# Shaping a nanobody against a DUF4362 protein

The target is a DUF4362 domain-containing protein from Bacillales. Its binding site spans several strands and the adjoining loops and helical segments, mixing aromatic surfaces with charged and polar side chains.

Target sequence: MLLGCQQENETSNPKKIYSTEDVKESDVVDRHGEISNIDIFETFIDHVRSGVKDEIRISVYTTEGDPIFHNLNYDVNKIQYTYDNSQDVYAGTGKGKESTSCSNIESRNTENGVEYYLTECTSEVGNSFYFRVSN

Starting nanobody, 117 residues: QVQLAESGGGLVQPGGSLRLSCSASGGNFKYFAMGWYRQAPGKQRELVASIYPGSDTITNYADSVKGRFTISRDNVEKRVYLEMNNLKPEDTAVYYCNAFYRPRDYWGQGTQVTVSS

This is the structural model for those sequences.
């Protein structure tokens, strides 16, 4: 296999260098409070409120630079939520993907911005979703 | 019912350090969004630092404390900490521990930090 020859596809063995779990240009990205692609998140909220299917991923970076992925899939009836900390080096025995089904995504105004959270989830995994959009 | 208790406040000279601690009881601490807020006399309460549920390494800081303060959590002992270094007179305030455990916020009673010559 071609090793180190490319800034693009280099595969030396069966494992891919680029997994589907890498942070993508289409992700909502939260880098220590600096949010990219906030319009994608806002559109998702509008779609949930108007009964339109939508799916987004929010990638939140740890201070060590590992991404935590929050997948929200609104199917018109429920929001299917997946918490994925499989790339967090410090996750320990809690490493991996966990999913739950929630009825709604709600917000509250605070002094420091709008905080979003999931409600009526089938498990407490839904409490792993917490997203603040600063003023 | 979630209850929070702060400790570690006190009087310190400019340039000094303090470590605040907050213990939590009740609920499932792993799922708390934790934070430290402060309120100086005559001012509104403001966020100092916060730490997300589910991971003890996703943190946010007010601009005025970045590089000087560090928030951390211990999910086993159900505690959150605020390490405050290079303290300045403008850091003088009552510091409050906060937990968001949906749909409610919970607050401690506060601990006074005074930075004075």
């Amino acid at each position: 296999m071609l090793l180190g020859c490319q800034q693009e596809n280099e595969t030396s063995n069966p494992k891919k260098i680029y997994s589907t779990e890498d942070v993508k240009e289409s992700d909502v990205v939260d880098r220590h409070g600096e949010i990219s692609n906030i319009d994608i998140f806002e559109t998702f909220i509008d779609h949930v409120r108007s009964g339109v299917k939508d799916e987004i991923r929010i990638s939140v970076y740890t201070t060590e630079g590992d991404p935590i992925f929050h997948n929200l899939n609104y199917d018109v009836n429920k929001i299917q939520y997946t918490y994925d900390n499989s790339q967090d080096v410090y996750a320990g025995t809690g490493k991996g993907k966990e999913s739950t089904s929630c009825s709604n995504i709600e917000s509250r105004n605070t002094e420091n911005g709008v905080e979003y959270y999931l409600t009526e989830c089938t498990s407490e995994v839904g409490n792993s979703f917490y997203f603040r959009v600063s003023n | 019912q979630v209850q929070l208790a702060e400790s570690g406040g006190g009087l310190v000279q400019p340039g000094g350090s303090l470590r605040l601690s907050c213990s939590a009881s009740g609920g499932n601490f792993k799922y708390f969004a934790m934070g430290w807020y402060r309120q100086a006399p005559g001012k509104q309460r403001e966020l100092v630092a916060s730490i997300y549920p589910g991971s003890d390494t996703i943190t946010n800081y007010a601009d005025s404390v970045k590089g000087r303060f560090t928030i951390s959590r211990d999910n086993v002992e159900k505690r959150v900490y605020l390490e405050m270094n290079n303290l300045k007179p403008e850091d003088t305030a009552v510091y409050y521990c906060n937990a968001f455990y949906r749909p409610r916020d919970y607050w401690g009673q506060g601990t006074q930090v005074t930075v004075s010559s």

None of these binders has been made or assayed, so all structures and outcomes are predictions. Residues are numbered sequentially along each chain, without an antibody numbering scheme. Each step makes substitutions in the parent sequence, meaning the best nanobody so far.

## CDR2 and its neighbors

What happens with G54Q, where the binder's glycine hydrogen-bonds through its backbone to target Tyr83? Predicted affinity rises, and G54Q enters the parent sequence. Gln54 rests against target Tyr83 and Ser128 and hydrogen-bonds to Glu98 and Ser128. Its amide probably helps by reaching polar partners that glycine cannot.

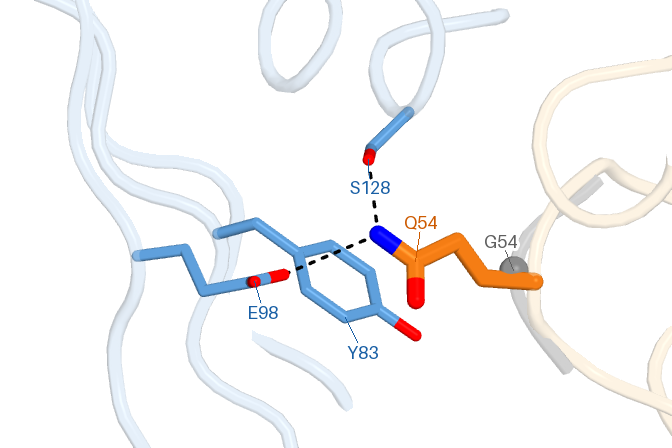
G54Q beside target Tyr83, Glu98 and Ser128, with the old residue in gray, the new in orange and the target in blue. In every panel, a dashed line is a polar contact in that particular model; the description keeps to bonds found in a majority of the models.

How does Q54V fare with I58Y, which replaces an isoleucine lying against target Val60, Thr62 and Ile68? The pair ranks lower. Val54 keeps the packing but loses the hydrogen bonds. Tyr58 bonds to target Asp30 and the Gly33 backbone and touches His32 and Val60, leaving Thr62 and Ile68. Either loss could be responsible.

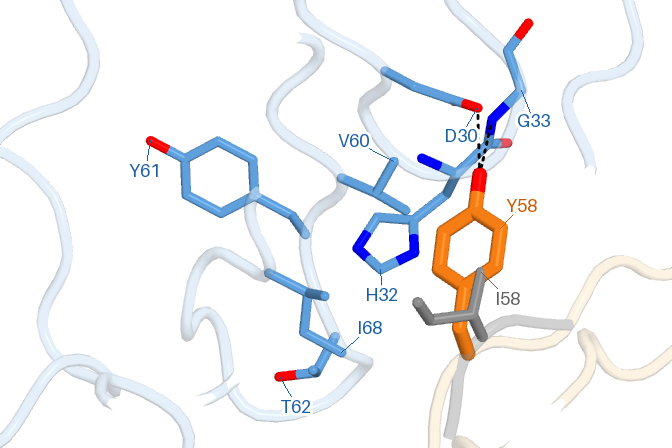
I58Y with target Asp30, His32, Gly33, Val60, Thr62 and Ile68.

Binder Tyr52 hydrogen-bonds to target Asp30 and touches Tyr130, while binder Thr57 meets target Thr63 and Glu64. What if Y52F and T57V remove both hydroxyls? Predicted binding is reduced. Val57 keeps the backbone bonds to Thr63 and adds packing, while Phe52 contacts target Val60 and Tyr130 but cannot bond to Asp30. The added nonpolar contact may not repay the lost polar groups.

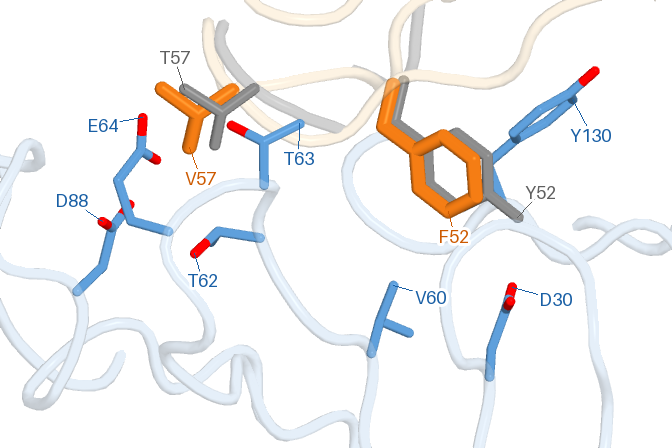
Y52F and T57V with target Asp30, Val60, Thr63, Glu64 and Tyr130.

## CDR1 and the surrounding contacts

Suppose Y52F instead accompanies Y31F, at a tyrosine resting on target Glu124, Val125 and Asn127? This variant ranks far lower. Phe31 keeps those neighbors, and Phe52 keeps target Tyr130 while again losing Asp30. The Tyr31 hydroxyl may matter, but the contacts do not explain so large a drop.

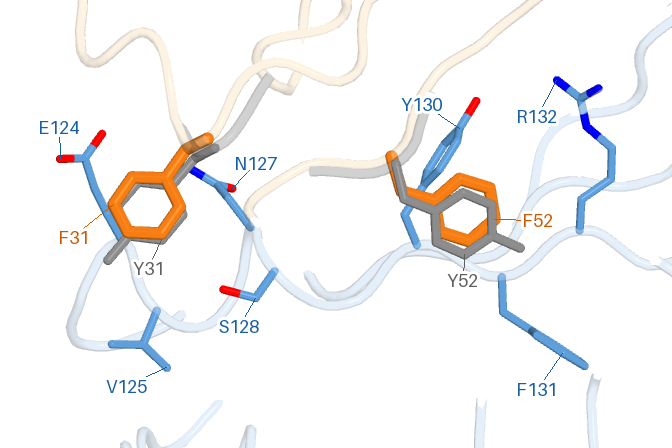
Y31F and Y52F with target Glu124, Val125, Asn127 and Tyr130.

What follows when Y31L replaces that same ring and D105Y replaces the binder's salt-bridge partner for target Arg108? Predicted affinity falls sharply. The complex cannot be modelled reliably, so the new contacts are unknown. Losing the ring, the charge or both is a plausible cause.

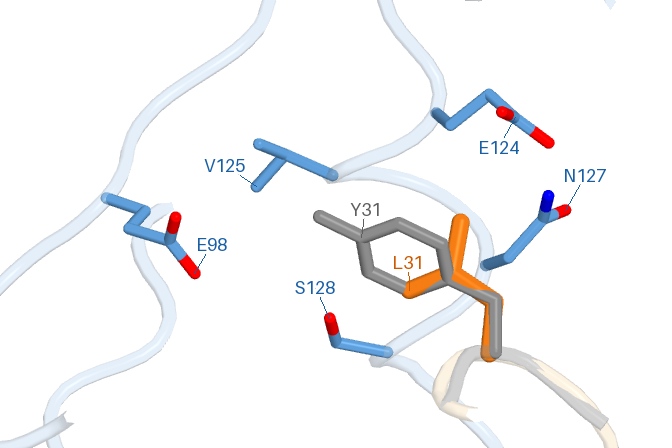
Y31L overlaid on the parent's pose, near target Glu124, Val125 and Asn127.

Binder Ala33 touches target Tyr130, and binder Gln54 bonds to target Glu98 and Ser128. How do A33V and Q54S compare? Together they are computed to be strongly unfavorable. Val33 still meets Tyr130, but Ser54 retains only target Tyr83. Serine seems too short to replace the amide, although this step does not isolate its effect.

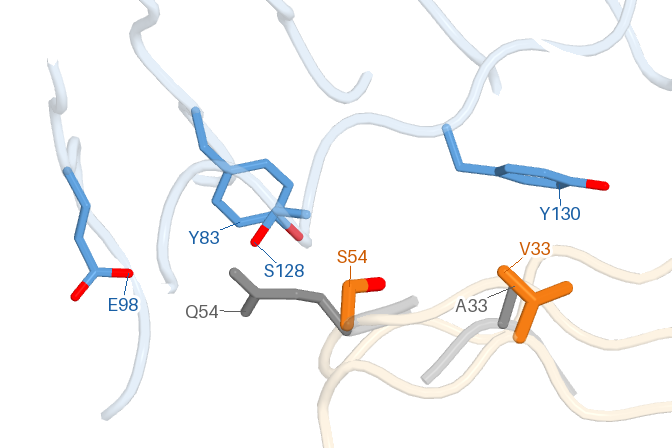
A33V and Q54S with target Tyr83, Glu98, Ser128 and Tyr130.

What about S50V and P53L, where serine hydrogen-bonds to target Arg132 and proline sits against target Tyr130? The design greatly underperforms in silico. Val50 only grazes Arg132, and Leu53 leaves Tyr130 to brush target Ser128. Binder Tyr52 gains a bond to Arg132, but binder Thr57 and Ile58 lose some packing, suggesting that CDR2 shifts.

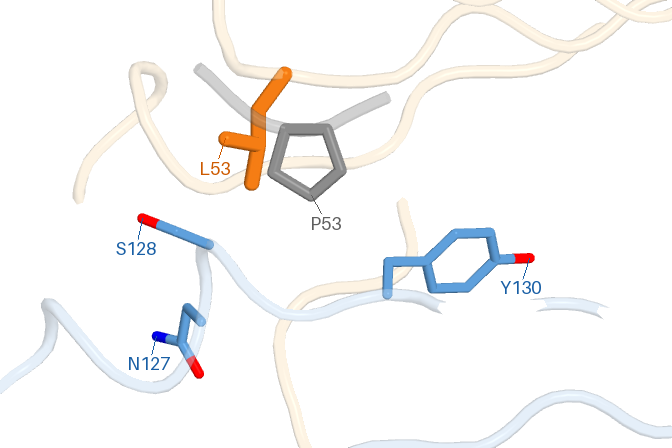
P53L with target Asn127, Ser128 and Tyr130.

Binder Ser55 lightly contacts target Thr62, Ile68 and Tyr83, while binder Tyr101 hydrogen-bonds to target Glu124. Where do S55K and Y101N lead? Predicted binding is much reduced. Lys55 finds only a faint contact with target Tyr90, and Asn101 bonds to target Asn127 instead. The lost Glu124 bond or a poorly partnered lysine could account for this.

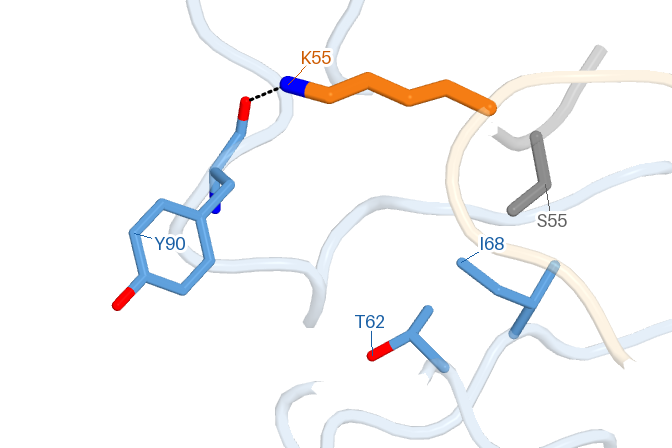
S55K with target Thr62, Ile68 and Tyr90.

How does the interface respond to Y31D, at the ring beside target Glu124, plus D105V, at the salt bridge to target Arg108? The result ranks far below the parent sequence. No dependable binding arrangement emerges. Aspartate might repel Glu124, and valine cannot pair with arginine, but neither explanation is tested alone.

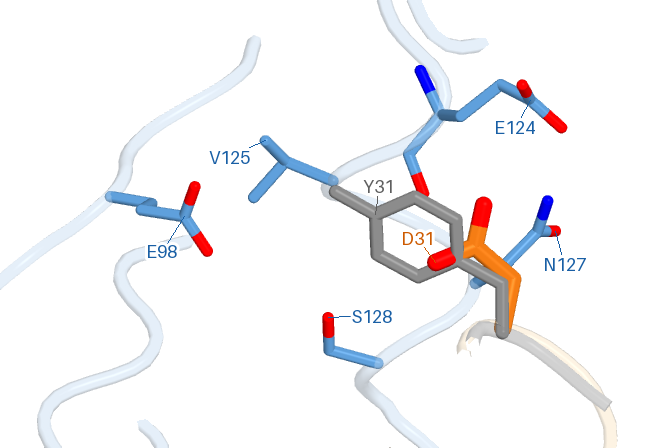
Y31D overlaid on the parent's pose, near target Glu98, Glu124 and Asn127.

## CDR3 and CDR1 around target Asn127

Binder Arg102 lies along target Tyr117, Leu118, Cys121 and Asn127, bonding to Asn127 and the Leu118 backbone, while binder Pro103 has no lasting contact. What do R102A and P103A do? Predicted binding is improved, and both join the parent sequence. Ala102 scarcely reaches Asn127, Ala103 settles against Tyr117, and binder Asn28 gains a hydrogen bond to target Glu124. The trimmed loop may seat more comfortably, though neither substitution can be credited alone.

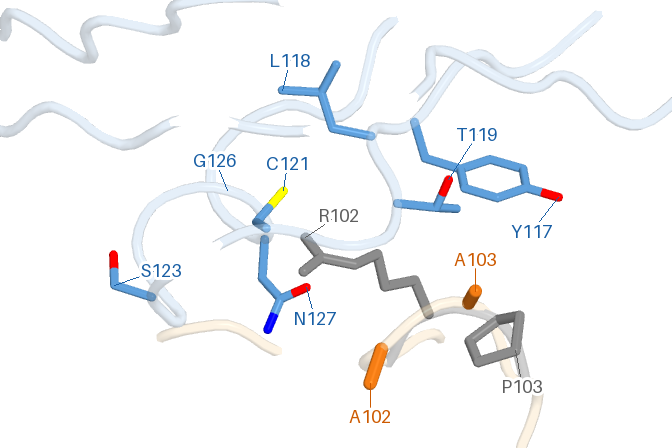
R102A and P103A with target Tyr117, Leu118, Cys121 and Asn127.

What if Y31R puts a positive charge where tyrosine covers target Glu124, Val125 and Asn127? Predicted affinity falls steeply. Arg31 keeps that packing, forms a salt bridge with target Glu98 and bonds to target Ser128. Elsewhere, binder Ser50 loses its bond to target Arg132, and binder Tyr101 its packing against Glu124. The tyrosine may help position the interface in a way that flexible arginine cannot.

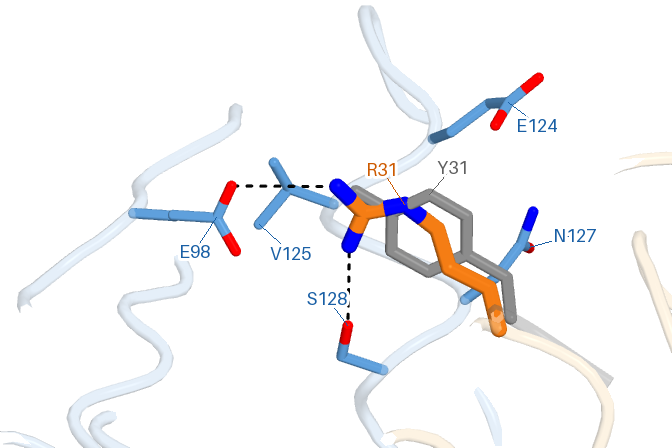
Y31R with target Glu98, Glu124, Val125, Asn127 and Ser128.

## Around target Tyr130 and the nearby helical residues

Binder Phe32 makes no persistent target contact, and binder Ala33 touches target Tyr130. How do F32M and A33L perform? Predicted binding is essentially unchanged, so the parent sequence stays. Met32 likewise finds no steady partner, and Leu33 meets Tyr130. The larger side chain may offset the contacts that binder Leu47, Ser50 and Pro53 lose.

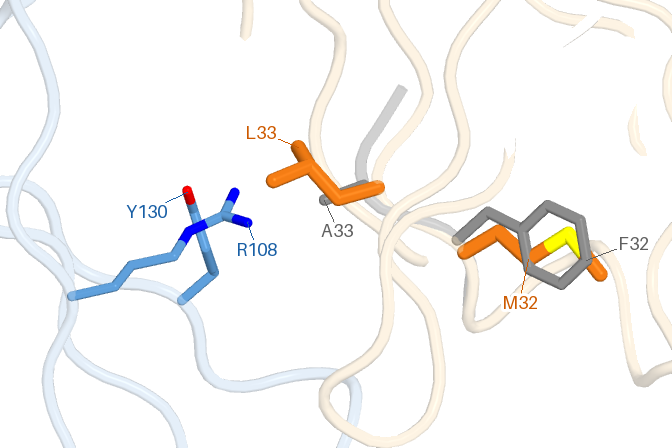
F32M and A33L with target Arg108 and Tyr130.

And if A33E brings a negative charge to the same spot beside Tyr130? This is computed to be unfavorable. Glu33 forms salt bridges with target Arg108 and Arg132, but gives up Tyr130 and approaches target Glu115. Repulsion and lost packing probably outweigh the new charge pairs.

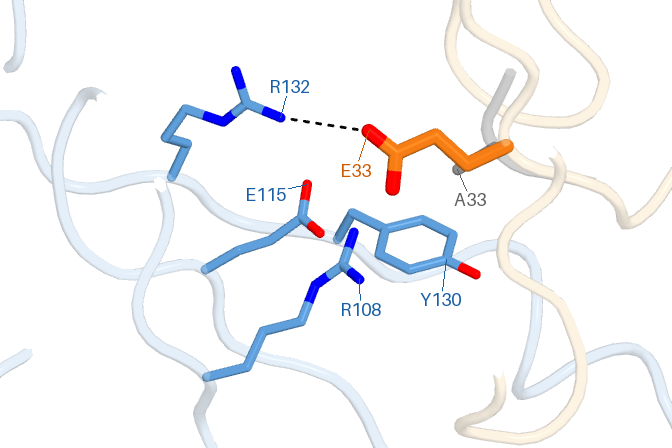
A33E with target Arg108, Glu115, Tyr130 and Arg132.

What does A33L do alone at that Tyr130 contact? It ranks about level with the parent sequence and is not kept. Leucine touches the ring, while binder Pro53 loses it and binder Ser50 loses target Arg132. This looks like an even trade, and suggests that F32M had little effect.

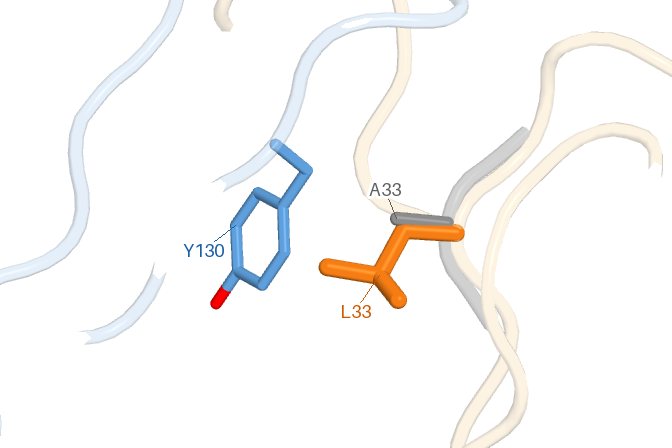
A33L with target Tyr130.

How does P53Q, replacing the proline against target Tyr130, turn out? It underperforms in silico. Gln53 bonds to the target Asn127 backbone and touches Ser128, but binder Tyr52 loses its packing with Tyr130 and binder Gln54 with Ser128. Consistent with the P53L variant, proline's rigidity may keep its neighbors aligned.

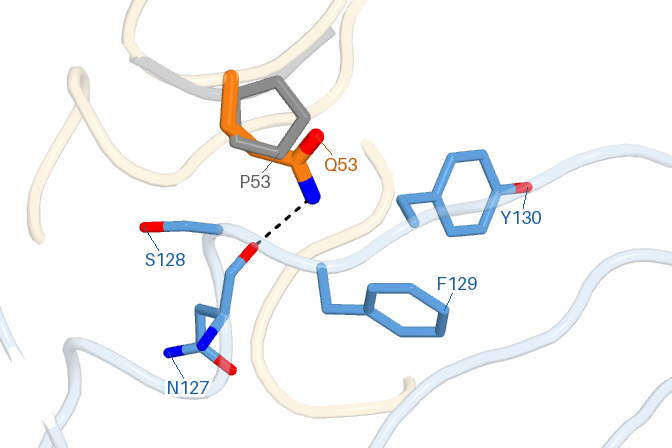
P53Q with target Asn127, Ser128, Phe129 and Tyr130.

What comes of A102Q, lengthening a side chain that just brushes target Asn127? Predicted affinity holds about steady, and alanine stays. Gln102 only skims target Glu124 and Asn127, while binder Thr57 loses its contacts with target Glu64. The amide apparently finds no firm partner.

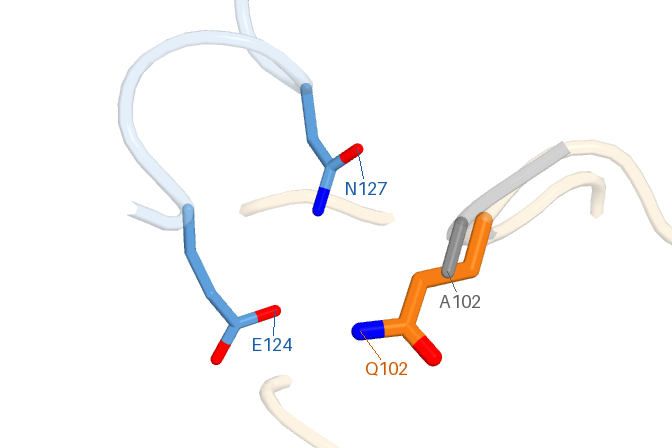
A102Q with target Glu124 and Asn127.

## The whole interface

The best design carries G54Q, R102A and P103A. It ranks far higher than the start, and its interface is predicted with moderate confidence.

Final sequence: QVQLAESGGGLVQPGGSLRLSCSASGGNFKYFAMGWYRQAPGKQRELVASIYPQSDTITNYADSVKGRFTISRDNVEKRVYLEMNNLKPEDTAVYYCNAFYAARDYWGQGTQVTVSS

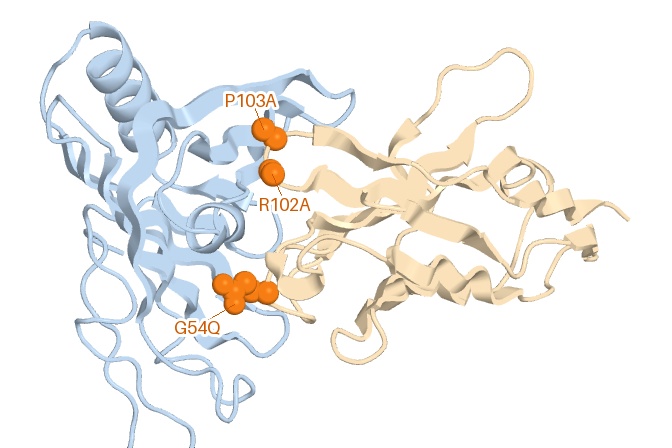
The final complex, with the target pale blue, the binder pale orange and the side chains changed by G54Q, R102A and P103A as orange spheres.

The predictions favor a binder with tyrosine at 31 against target Glu124, Val125 and Asn127, and glutamine at 54 to reach target Glu98 and Ser128. Around target Tyr130, they favor proline at 53 and a nonpolar residue, alanine or leucine, at 33. Binder Tyr52 and Phe100 also contact that ring, although Phe100 is never varied. In CDR3, alanines at 102 and 103 are preferred to the original arginine and proline, with glutamine tolerated at 102.

Paired substitutions give less direct support for keeping the binder's hydroxyl-bearing Tyr52, Thr57 and Tyr101, nonpolar Ile58, and acidic Asp105 opposite target Arg108. The predictions argue against shortening residue 54, replacing Pro53, or introducing arginine at 31 or glutamate at 33, even where a new salt bridge forms.